The binder covers a surface of FAD synthase from the Parcubacteria group made mostly of loops, with neighboring parts of helices and strands. Hydrophobic side chains lie there among charged and polar ones, and the binder, an 85-residue minibinder, meets them chiefly with its first two helices.

Target sequence: MVFGTFDGLHDGHLNFFKQARKLAVESFLIVSVARDKNVLKIKGKFPVFNEKKRIFLVKKCKLVDKAVLSGIENHIPHIIKENPNIIALGYDQKVYVRNLRKDLKNKGLIVKIARLNPYKKNIYKNNLLKIKR

Starting binder: ASPAQRRANRAINALVNALNRRLRRERGRDDSPHRQRLIEDIARKSDQLLDAVHAFNRSPGADAELRARMRERLREFRAAVRRLQ

Predicted complex (target, then binder):
């Protein structure tokens, strides 16, 4: 399972999905698309595409098996519902992994959390995803 | 991916999914420090197991040493889960 805004898909996003799929044999890639409201809270502005358009574009990507909208206030129930075996985080995603692992464990989900590598030094990474600290 | 790697991946995923369903079903019944320590140990064994599975999955030709390490981590994981009545 991966997370992000995905405000128009580019090569950095495609590389991100490819890396996530390589974490498992016969991978099933679930993509959580950030809601417009949460993007506004994190970045201070709305994305170029609204969440309906962003999830539509993600759903059309051949590398993606399932796309869902993120939780509104709490991502933990949303992650539990999807029941991933692996959560893959971008190198630049500011997540306190210890807190995330603890919160999921306390809610009855033992999951592997992996960090992915950046795609080429000259491409900005998506850092919009904040999972409850 | 070899047939052996696919079988191992499916088996490990099934075990982790069964454990997670049990943990969710039993949530709130026993919140003792002892139970929490058992769950923390299971979480550590799960991380070690998944690392061994990923190494085996990346090996060309389903490397026998990596398979043996994965099987060792699987035994440790199952033993930890058995302590969690």
């Amino acid at each position: 399972m991966v997370f992000g805004t995905f405000d128009g898909l580019h090569d950095g996003h495609l590389n991100f999905f490819k890396q996530a799929r390589k974490l498992a044999v016969e991978s099933f890639l679930i993509v959580s698309v950030a809601r417009d409201k949460n993007v506004l809270k994190i970045k201070g502005k709305f994305p170029v595409f609204n969440e309906k358009k962003r999830i539509f574009l993600v759903k059309k990507c051949k590398l993606v098996d399932k796309a869902v909208l993120s939780g509104i206030e709490n991502h933990i129930p949303h992650i539990i519902k999807e029941n991933p075996n692996i959560i893959a985080l971008g190198y630049d995603q500011k997540v306190y992994v210890r807190n995330l692992r603890k919160d999921l464990k306390n809610k009855g989900l033992i999951v592997k959390i992996a960090r992915l590598n950046p795609y080429k030094k000259n491409i900005y990474k998506n850092n919009l995803l904040k999972i409850k600290r | 991916a070899s047939p052996a790697q696919r079988r191992a991946n499916r088996a490990i995923n099934a075990l982790v999914n069964a454990l997670n369903r049990r943990l969710r079903r039993e949530r709130g019944r026993d919140d003792s420090p002892h139970r929490q320590r058992l769950i923390e140990d299971i979480a550590r064994k799960s991380d070690q197991l998944l690392d061994a599975v990923h190494a085996f999955n990346r090996s060309p030709g389903a490397d026998a040493e990596l398979r043996a390490r994965m099987r060792e981590r699987l035994r440790e994981f199952r033993a930890a889960v058995r302590r969690l009545q």

All structures and binding changes here are computed, and none has been measured. Each variant is made from the running best, initially the starting binder, and compared with it.

## Position 57

Problem: Binder Asn57, in helix 2, rests against target Val25. Is asparagine 57 to serine a gain, a loss or a wash?

Solution: A predicted loss. The variant has no reliably placed binding pose, so contacts cannot explain the result. The starting binder stays.

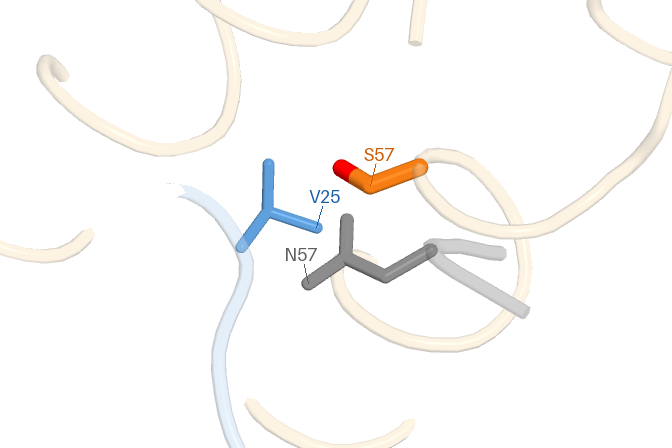
Asparagine 57 to serine beside target Val25, with the old side chain gray, the new one orange and the target blue. Here and below, any dashes link polar atoms that lie close in one sampled model; the description keeps to bonds found in a majority of the models.

## Position 20

Problem: Binder Asn20, in helix 1, touches target Leu109 and Ile110 and hydrogen-bonds to the Ile110 backbone. Does asparagine 20 to serine strengthen, weaken or preserve binding?

Solution: It weakens predicted binding, and the pose becomes uncertain. Serine is polar too, but probably too short to reach that backbone.

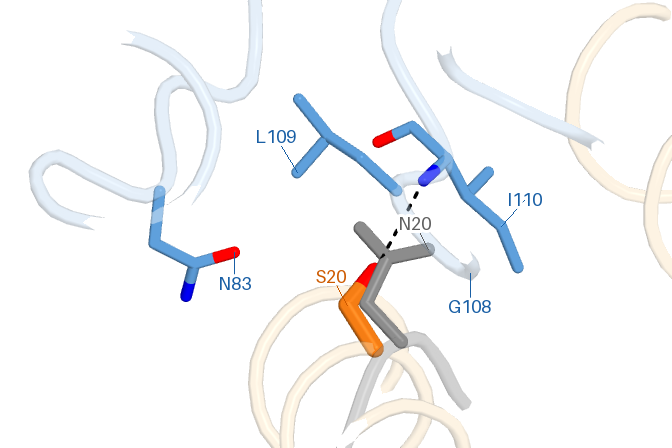
Asparagine 20 to serine, with target Leu109 and Ile110.

## Position 24

Problem: Binder Arg24, in helix 1, hydrogen-bonds to target Asn83 and the backbone of Gly108, against which it also lies. Any binding penalty from arginine 24 to glutamate?

Solution: Yes, a large predicted penalty, with no dependable pose. Glutamate cannot donate arginine's hydrogen bonds, and its negative charge probably suits the nearby carbonyl oxygens poorly.

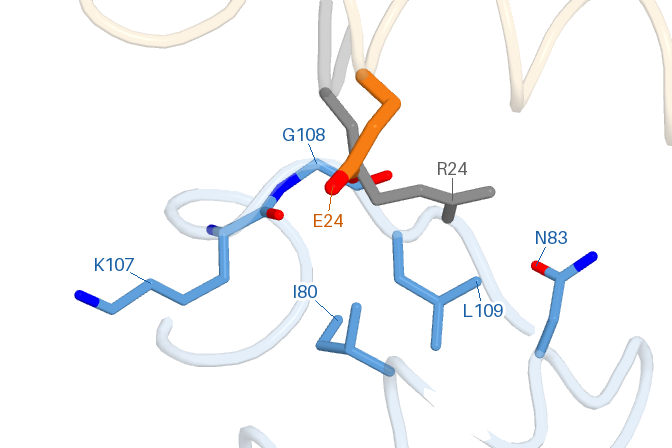
Arginine 24 to glutamate, overlaid on the earlier pose, with target Asn83 and Gly108.

## Position 9

Problem: Binder Asn9, in helix 1, touches target Val25 and hydrogen-bonds to its backbone. A quick check on asparagine 9 to tryptophan: gain, loss or wash?

Solution: A predicted gain, and this becomes the running best. Trp9 spreads over target Ala24, Val25, Glu26 and Ile86. Binder Arg10 now leans on target Glu26, while binder Ala1 eases off Val25. The broad ring likely buries enough surface to outweigh the old hydrogen bond.

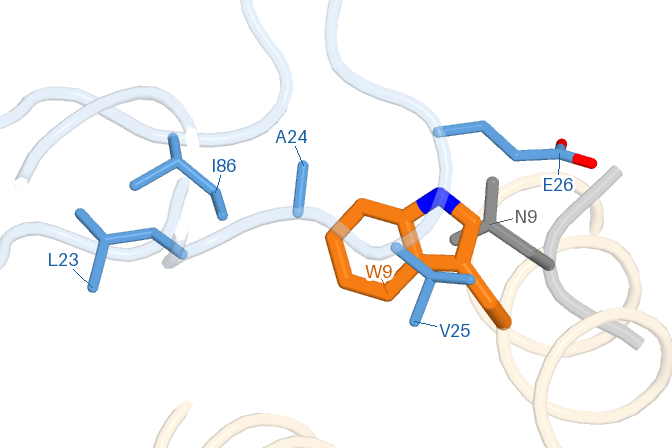
Asparagine 9 to tryptophan, with target Ala24, Val25, Glu26 and Ile86.

## Position 20

Problem: Binder Asn20 still sits against target Leu109 and Ile110, bonded to the latter's backbone. What is your best estimate for asparagine 20 to leucine: stronger, weaker or unchanged binding?

Solution: Far weaker, by this prediction, and no convincing pose emerges. Leucine is similar in size, but its side chain cannot hydrogen-bond, which may leave the target backbone without a partner.

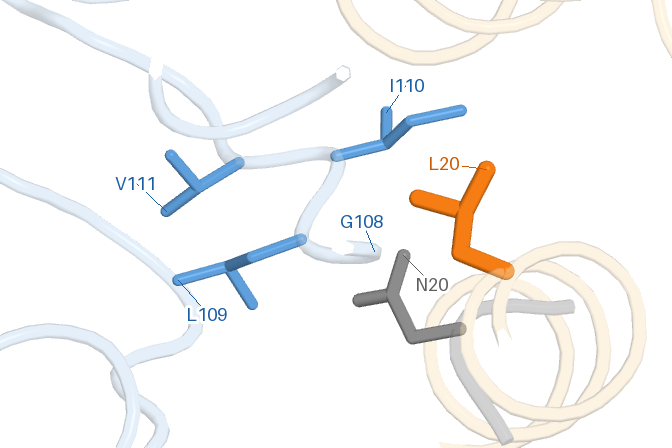
Asparagine 20 to leucine, overlaid on the earlier pose, with target Leu109 and Ile110.

## Position 47

Problem: In the running best, Asp47 of helix 2 lies against target Lys112 and forms a salt bridge with it. Is there a penalty for aspartate 47 to threonine?

Solution: Yes, a heavy one is predicted, and the pose is unresolved. Neutral threonine removes a negative charge near target Lys112 and Arg101, which is the likely cost.

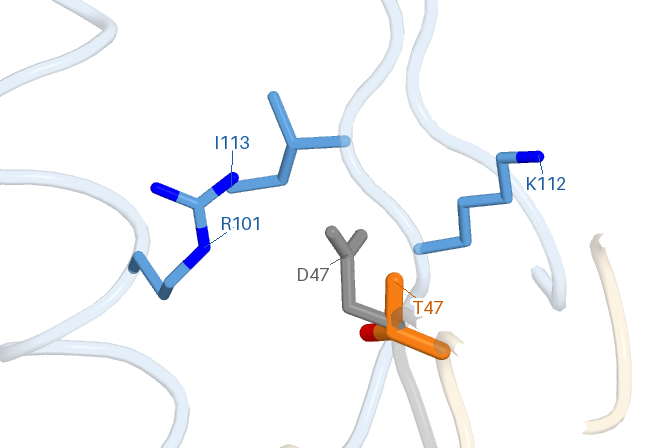
Aspartate 47 to threonine, with target Arg101 and Lys112.

## Position 6

Problem: Binder Arg6, in helix 1, only grazes target Val25 and Glu26. Gain, loss or wash for arginine 6 to tyrosine?

Solution: A large predicted loss, without a trustworthy pose. Such light contacts do not explain its size, though arginine's attraction to the acidic Glu26, its salt-bridge partner in the starting complex, may matter.

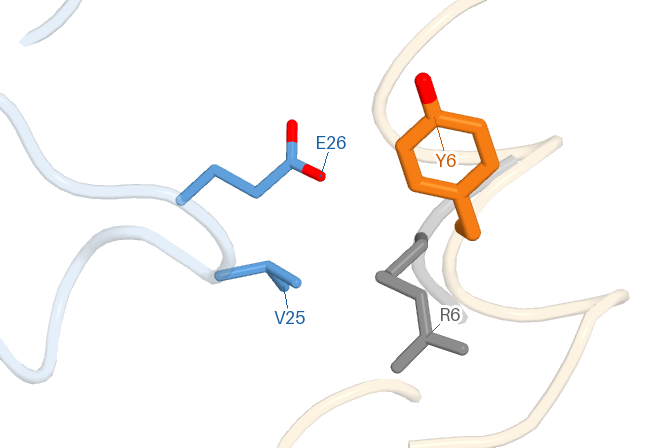
Arginine 6 to tyrosine, overlaid on the earlier pose, with target Val25 and Glu26.

## Position 43

Problem: Binder Ala43, in helix 2, rests on target Ile110. Would you expect alanine 43 to leucine to strengthen, weaken or preserve binding?

Solution: Weaken it, by the computed estimate. Leu43 keeps Ile110 and also reaches target Lys105. The added bulk may crowd a spot where a methyl group already fits.

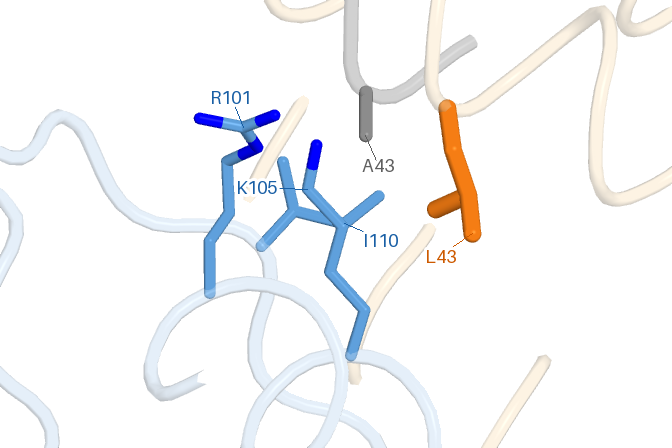
Alanine 43 to leucine, with target Lys105 and Ile110.

## Position 27

Problem: Binder Arg27, in a loop, hydrogen-bonds to the backbone of target Asn106 and lies against Lys107, another positive residue. Any penalty from arginine 27 to aspartate?

Solution: Yes, a predicted penalty. Asp27 merely brushes Asn106, and binder Asp47 loses its salt bridge to target Lys112. Arginine's reach and hydrogen bond seem worth more than relief from charge repulsion.

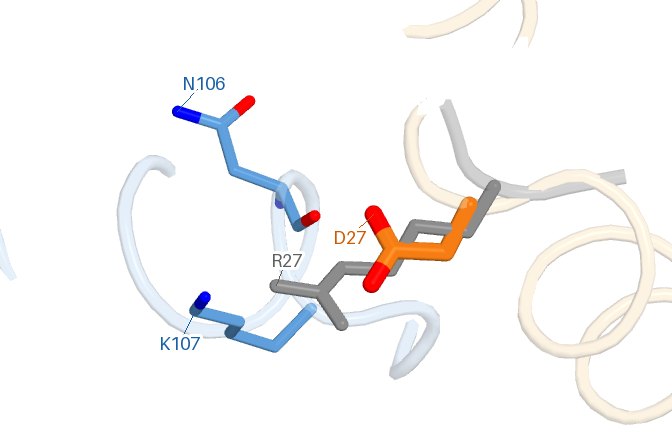
Arginine 27 to aspartate, with target Asn106 and Lys107.

## Position 20

Problem: Binder Asn20 bonds to the backbone of target Ile110 and nestles against that residue and Leu109. Does asparagine 20 to tryptophan bring a gain, a loss or neither?

Solution: A steep predicted loss, with no settled pose. The bulky ring probably cannot fit while keeping the backbone hydrogen bond.

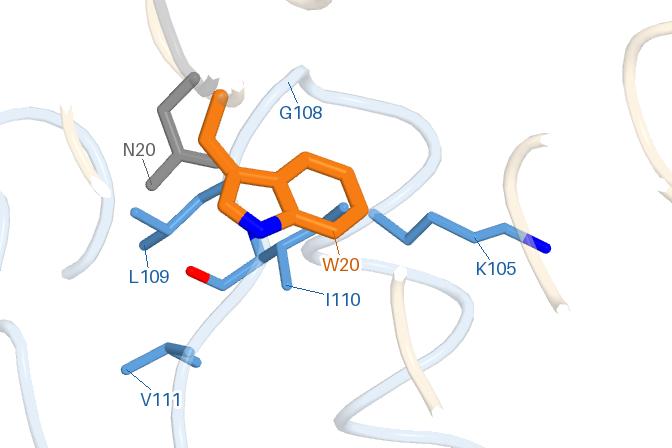
Asparagine 20 to tryptophan, overlaid on the earlier pose, with target Leu109 and Ile110.

## Position 57

Problem: Binder Asn57 still touches target Val25. With Trp9 now in the binder, does asparagine 57 to serine strengthen, weaken or preserve binding?

Solution: It strengthens predicted binding and is carried forward. Ser57 stays on Val25. Binder His54 shifts from target Leu23 to Ala24 and hydrogen-bonds to the Lys22 backbone, while binder Asp47 loses its bridge to target Lys112. The smaller residue may let helix 2 settle differently. The same mutation ranks worse without Trp9, so its effect depends on the surrounding design.

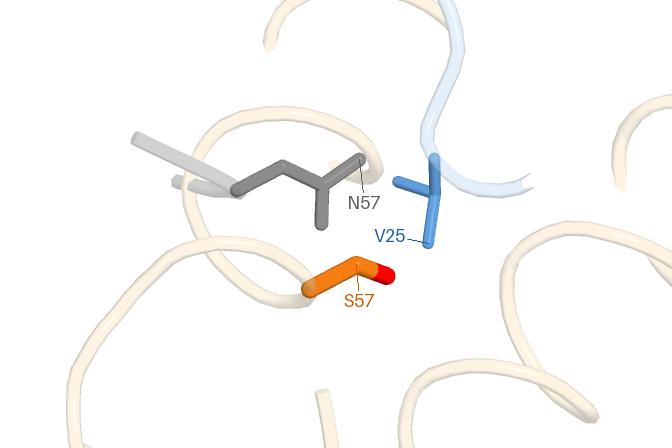
Asparagine 57 to serine, with target Val25.

## Position 1

Problem: Binder Ala1, in the loop at the chain's tip, scarcely reaches target Val25. Does alanine 1 to leucine carry a binding penalty?

Solution: It does, in the prediction, even though Leu1 now lies against Val25. The contacts do not account for this.

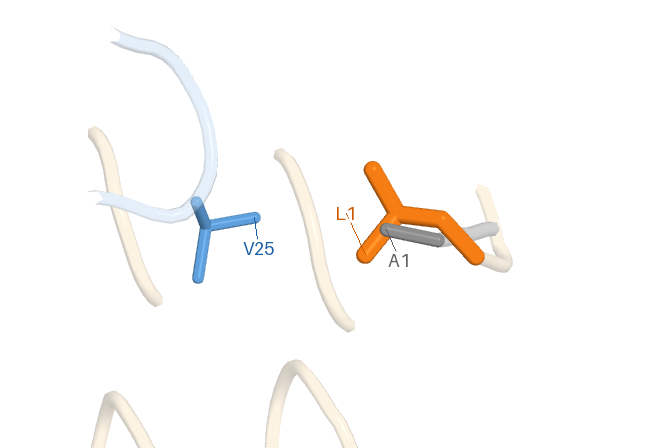
Alanine 1 to leucine, with target Val25.

## Position 23

Problem: Binder Leu23, in helix 1, covers target Gly108 and Ile110. A quick check on leucine 23 to histidine: gain, loss or wash?

Solution: A large predicted loss. His23 keeps Gly108 but leaves Ile110. Among other shifts, binder Leu19 reaches Ile110, binder Asp47 regains its bridge to target Lys112, and binder Ser57 leaves target Val25. The polar ring is probably a poor partner for hydrophobic Ile110.

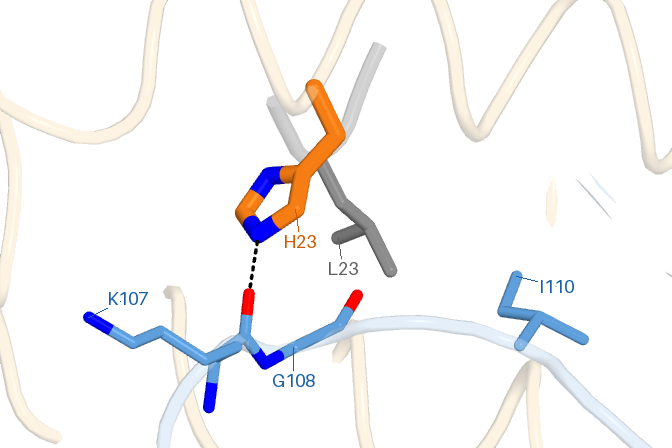
Leucine 23 to histidine, with target Gly108 and Ile110.

## Position 50

Problem: Binder Leu50, in helix 2, leans on target Lys112. What is your estimate for leucine 50 to tyrosine: stronger, weaker or unchanged binding?

Solution: Stronger, as computed, so Tyr50 joins the running best. It keeps the Lys112 contact, while binder His54 moves from target Ala24 back to Leu23. An aromatic face may suit lysine's long chain and positive tip better than leucine does.

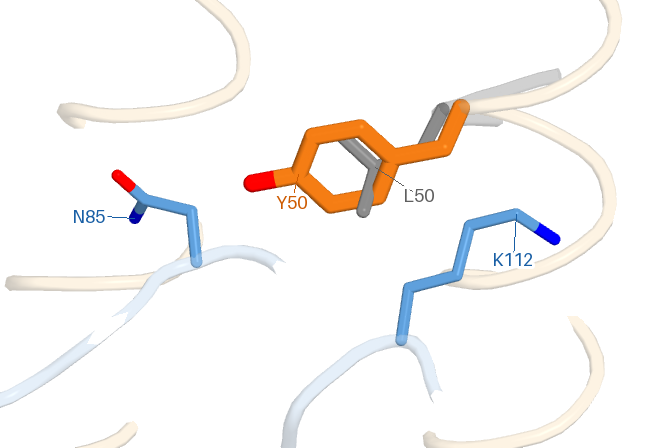
Leucine 50 to tyrosine, with target Asn85 and Lys112.

## Position 13

Problem: Binder Asn13, in helix 1, sits against target Asn85. Any binding penalty from asparagine 13 to aspartate?

Solution: Yes, one is predicted. Asp13 hardly meets Asn85, although binder Arg6 gains a salt bridge to target Glu26. Since the shape changes little, the new charge or the missing amide is the likely cause.

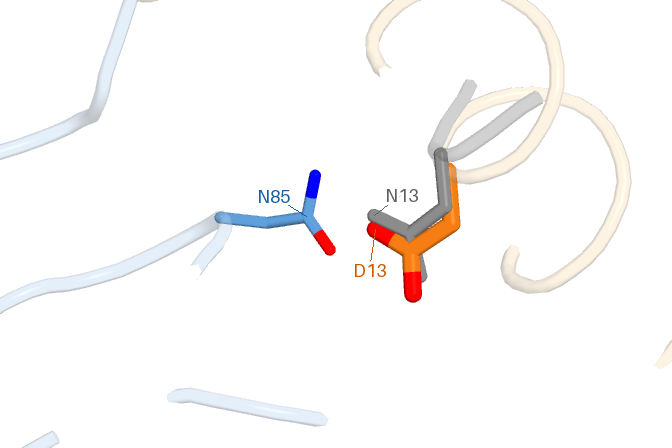
Asparagine 13 to aspartate, with target Asn85.

## Position 56

Problem: Binder Phe56, in helix 2, makes no consistent contact with the target. Is phenylalanine 56 to tryptophan a gain, a loss or a wash?

Solution: A predicted gain, and the mutation is kept. Trp56 has no lasting target contact either, and binder Trp9 loses target Ile86, so the contacts offer no explanation. The larger ring might steady the binder's own fold.

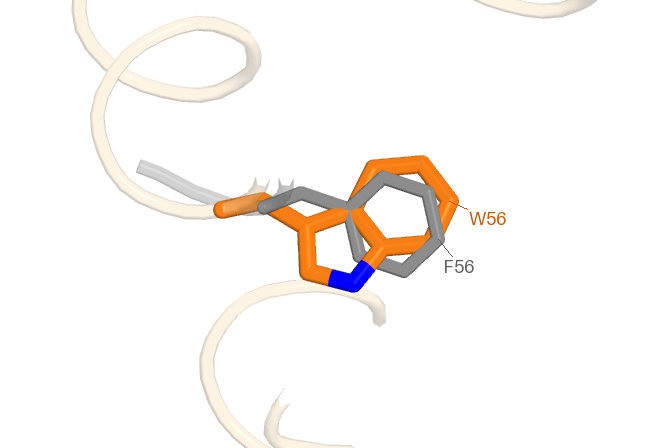
Phenylalanine 56 to tryptophan, with no target residue near enough to draw.

## Position 20

Problem: Binder Asn20 retains its contacts with target Leu109 and Ile110, including the backbone hydrogen bond. Does asparagine 20 to glutamine strengthen, weaken or preserve binding?

Solution: It greatly weakens predicted binding. Gln20 keeps those contacts and adds a hydrogen bond to target Asn83. However, binder Asn17 and Arg24 lose their respective hydrogen bonds to target Asn85 and Gly108, and binder Tyr50 leaves target Lys112. The extra methylene probably pushes the rest of the interface out of register.

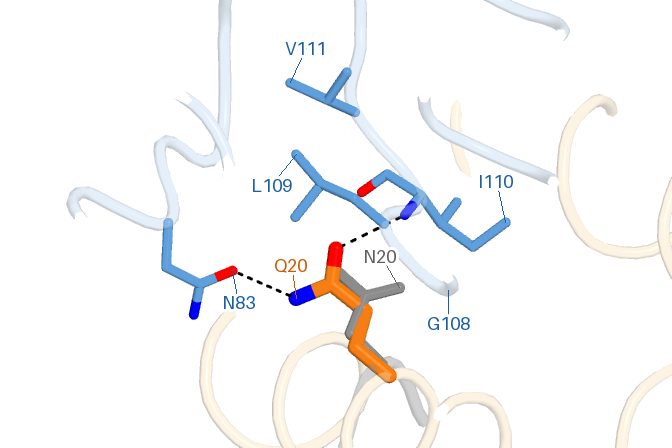
Asparagine 20 to glutamine, with target Asn83, Leu109 and Ile110.

## Position 13

Problem: Binder Asn13 still rests on target Asn85. Is there a penalty for asparagine 13 to tyrosine?

Solution: Yes, a predicted one. Tyr13 stays on Asn85, while binder Arg10 and Asp47 gain packing against target Glu26 and Lys112, respectively. These contacts leave the decline unexplained.

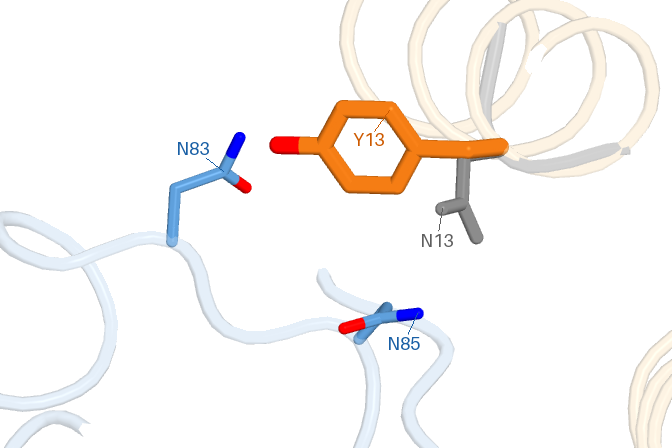
Asparagine 13 to tyrosine, with target Asn83 and Asn85.

## The overall best

The best design combines asparagine 9 to tryptophan, leucine 50 to tyrosine, phenylalanine 56 to tryptophan and asparagine 57 to serine. It ranks far above the start, and its interface is predicted with confidence.

Final binder: ASPAQRRAWRAINALVNALNRRLRRERGRDDSPHRQRLIEDIARKSDQLYDAVHAWSRSPGADAELRARMRERLREFRAAVRRLQ

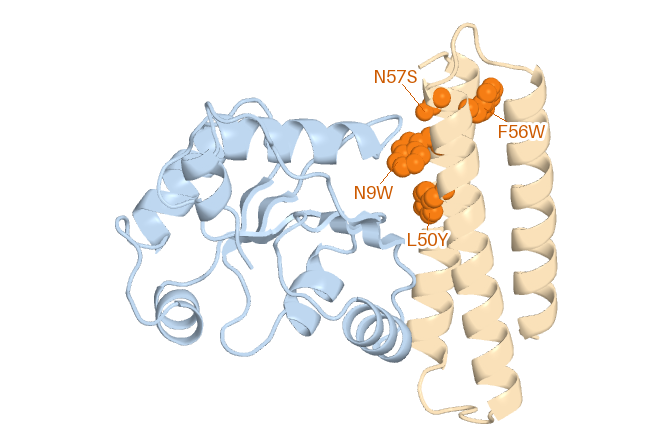
The final complex, with the target pale blue, the binder pale orange and the side chains that differ from the start as orange spheres.

## What this target wants

Along the target loop from Asn106 to Ile110, the predictions favor backbone hydrogen bonds combined with close hydrophobic packing. Binder Asn20 appears to have both the length and the chemistry for this, since serine, leucine, tryptophan and glutamine all rank lower. Binder Arg24 and Arg27 supply long hydrogen-bond donors, while hydrophobic Leu23 and small Ala43 cover target Ile110.

Around target Val25 and Glu26, they favor a broad aromatic ring at binder position 9, arginine at 6 and, once Trp9 is present, serine at 57. Near target Arg101 and Lys112, they favor a negative charge at binder position 47 and tyrosine at 50. Neutral asparagine is preferred at 13, and tryptophan at 56, off the interface.

The predictions argue against acidic residues at binder positions 13, 24 and 27, a polar ring at 23, and added bulk at 1, 13 and 43, even where that bulk brings extra contacts.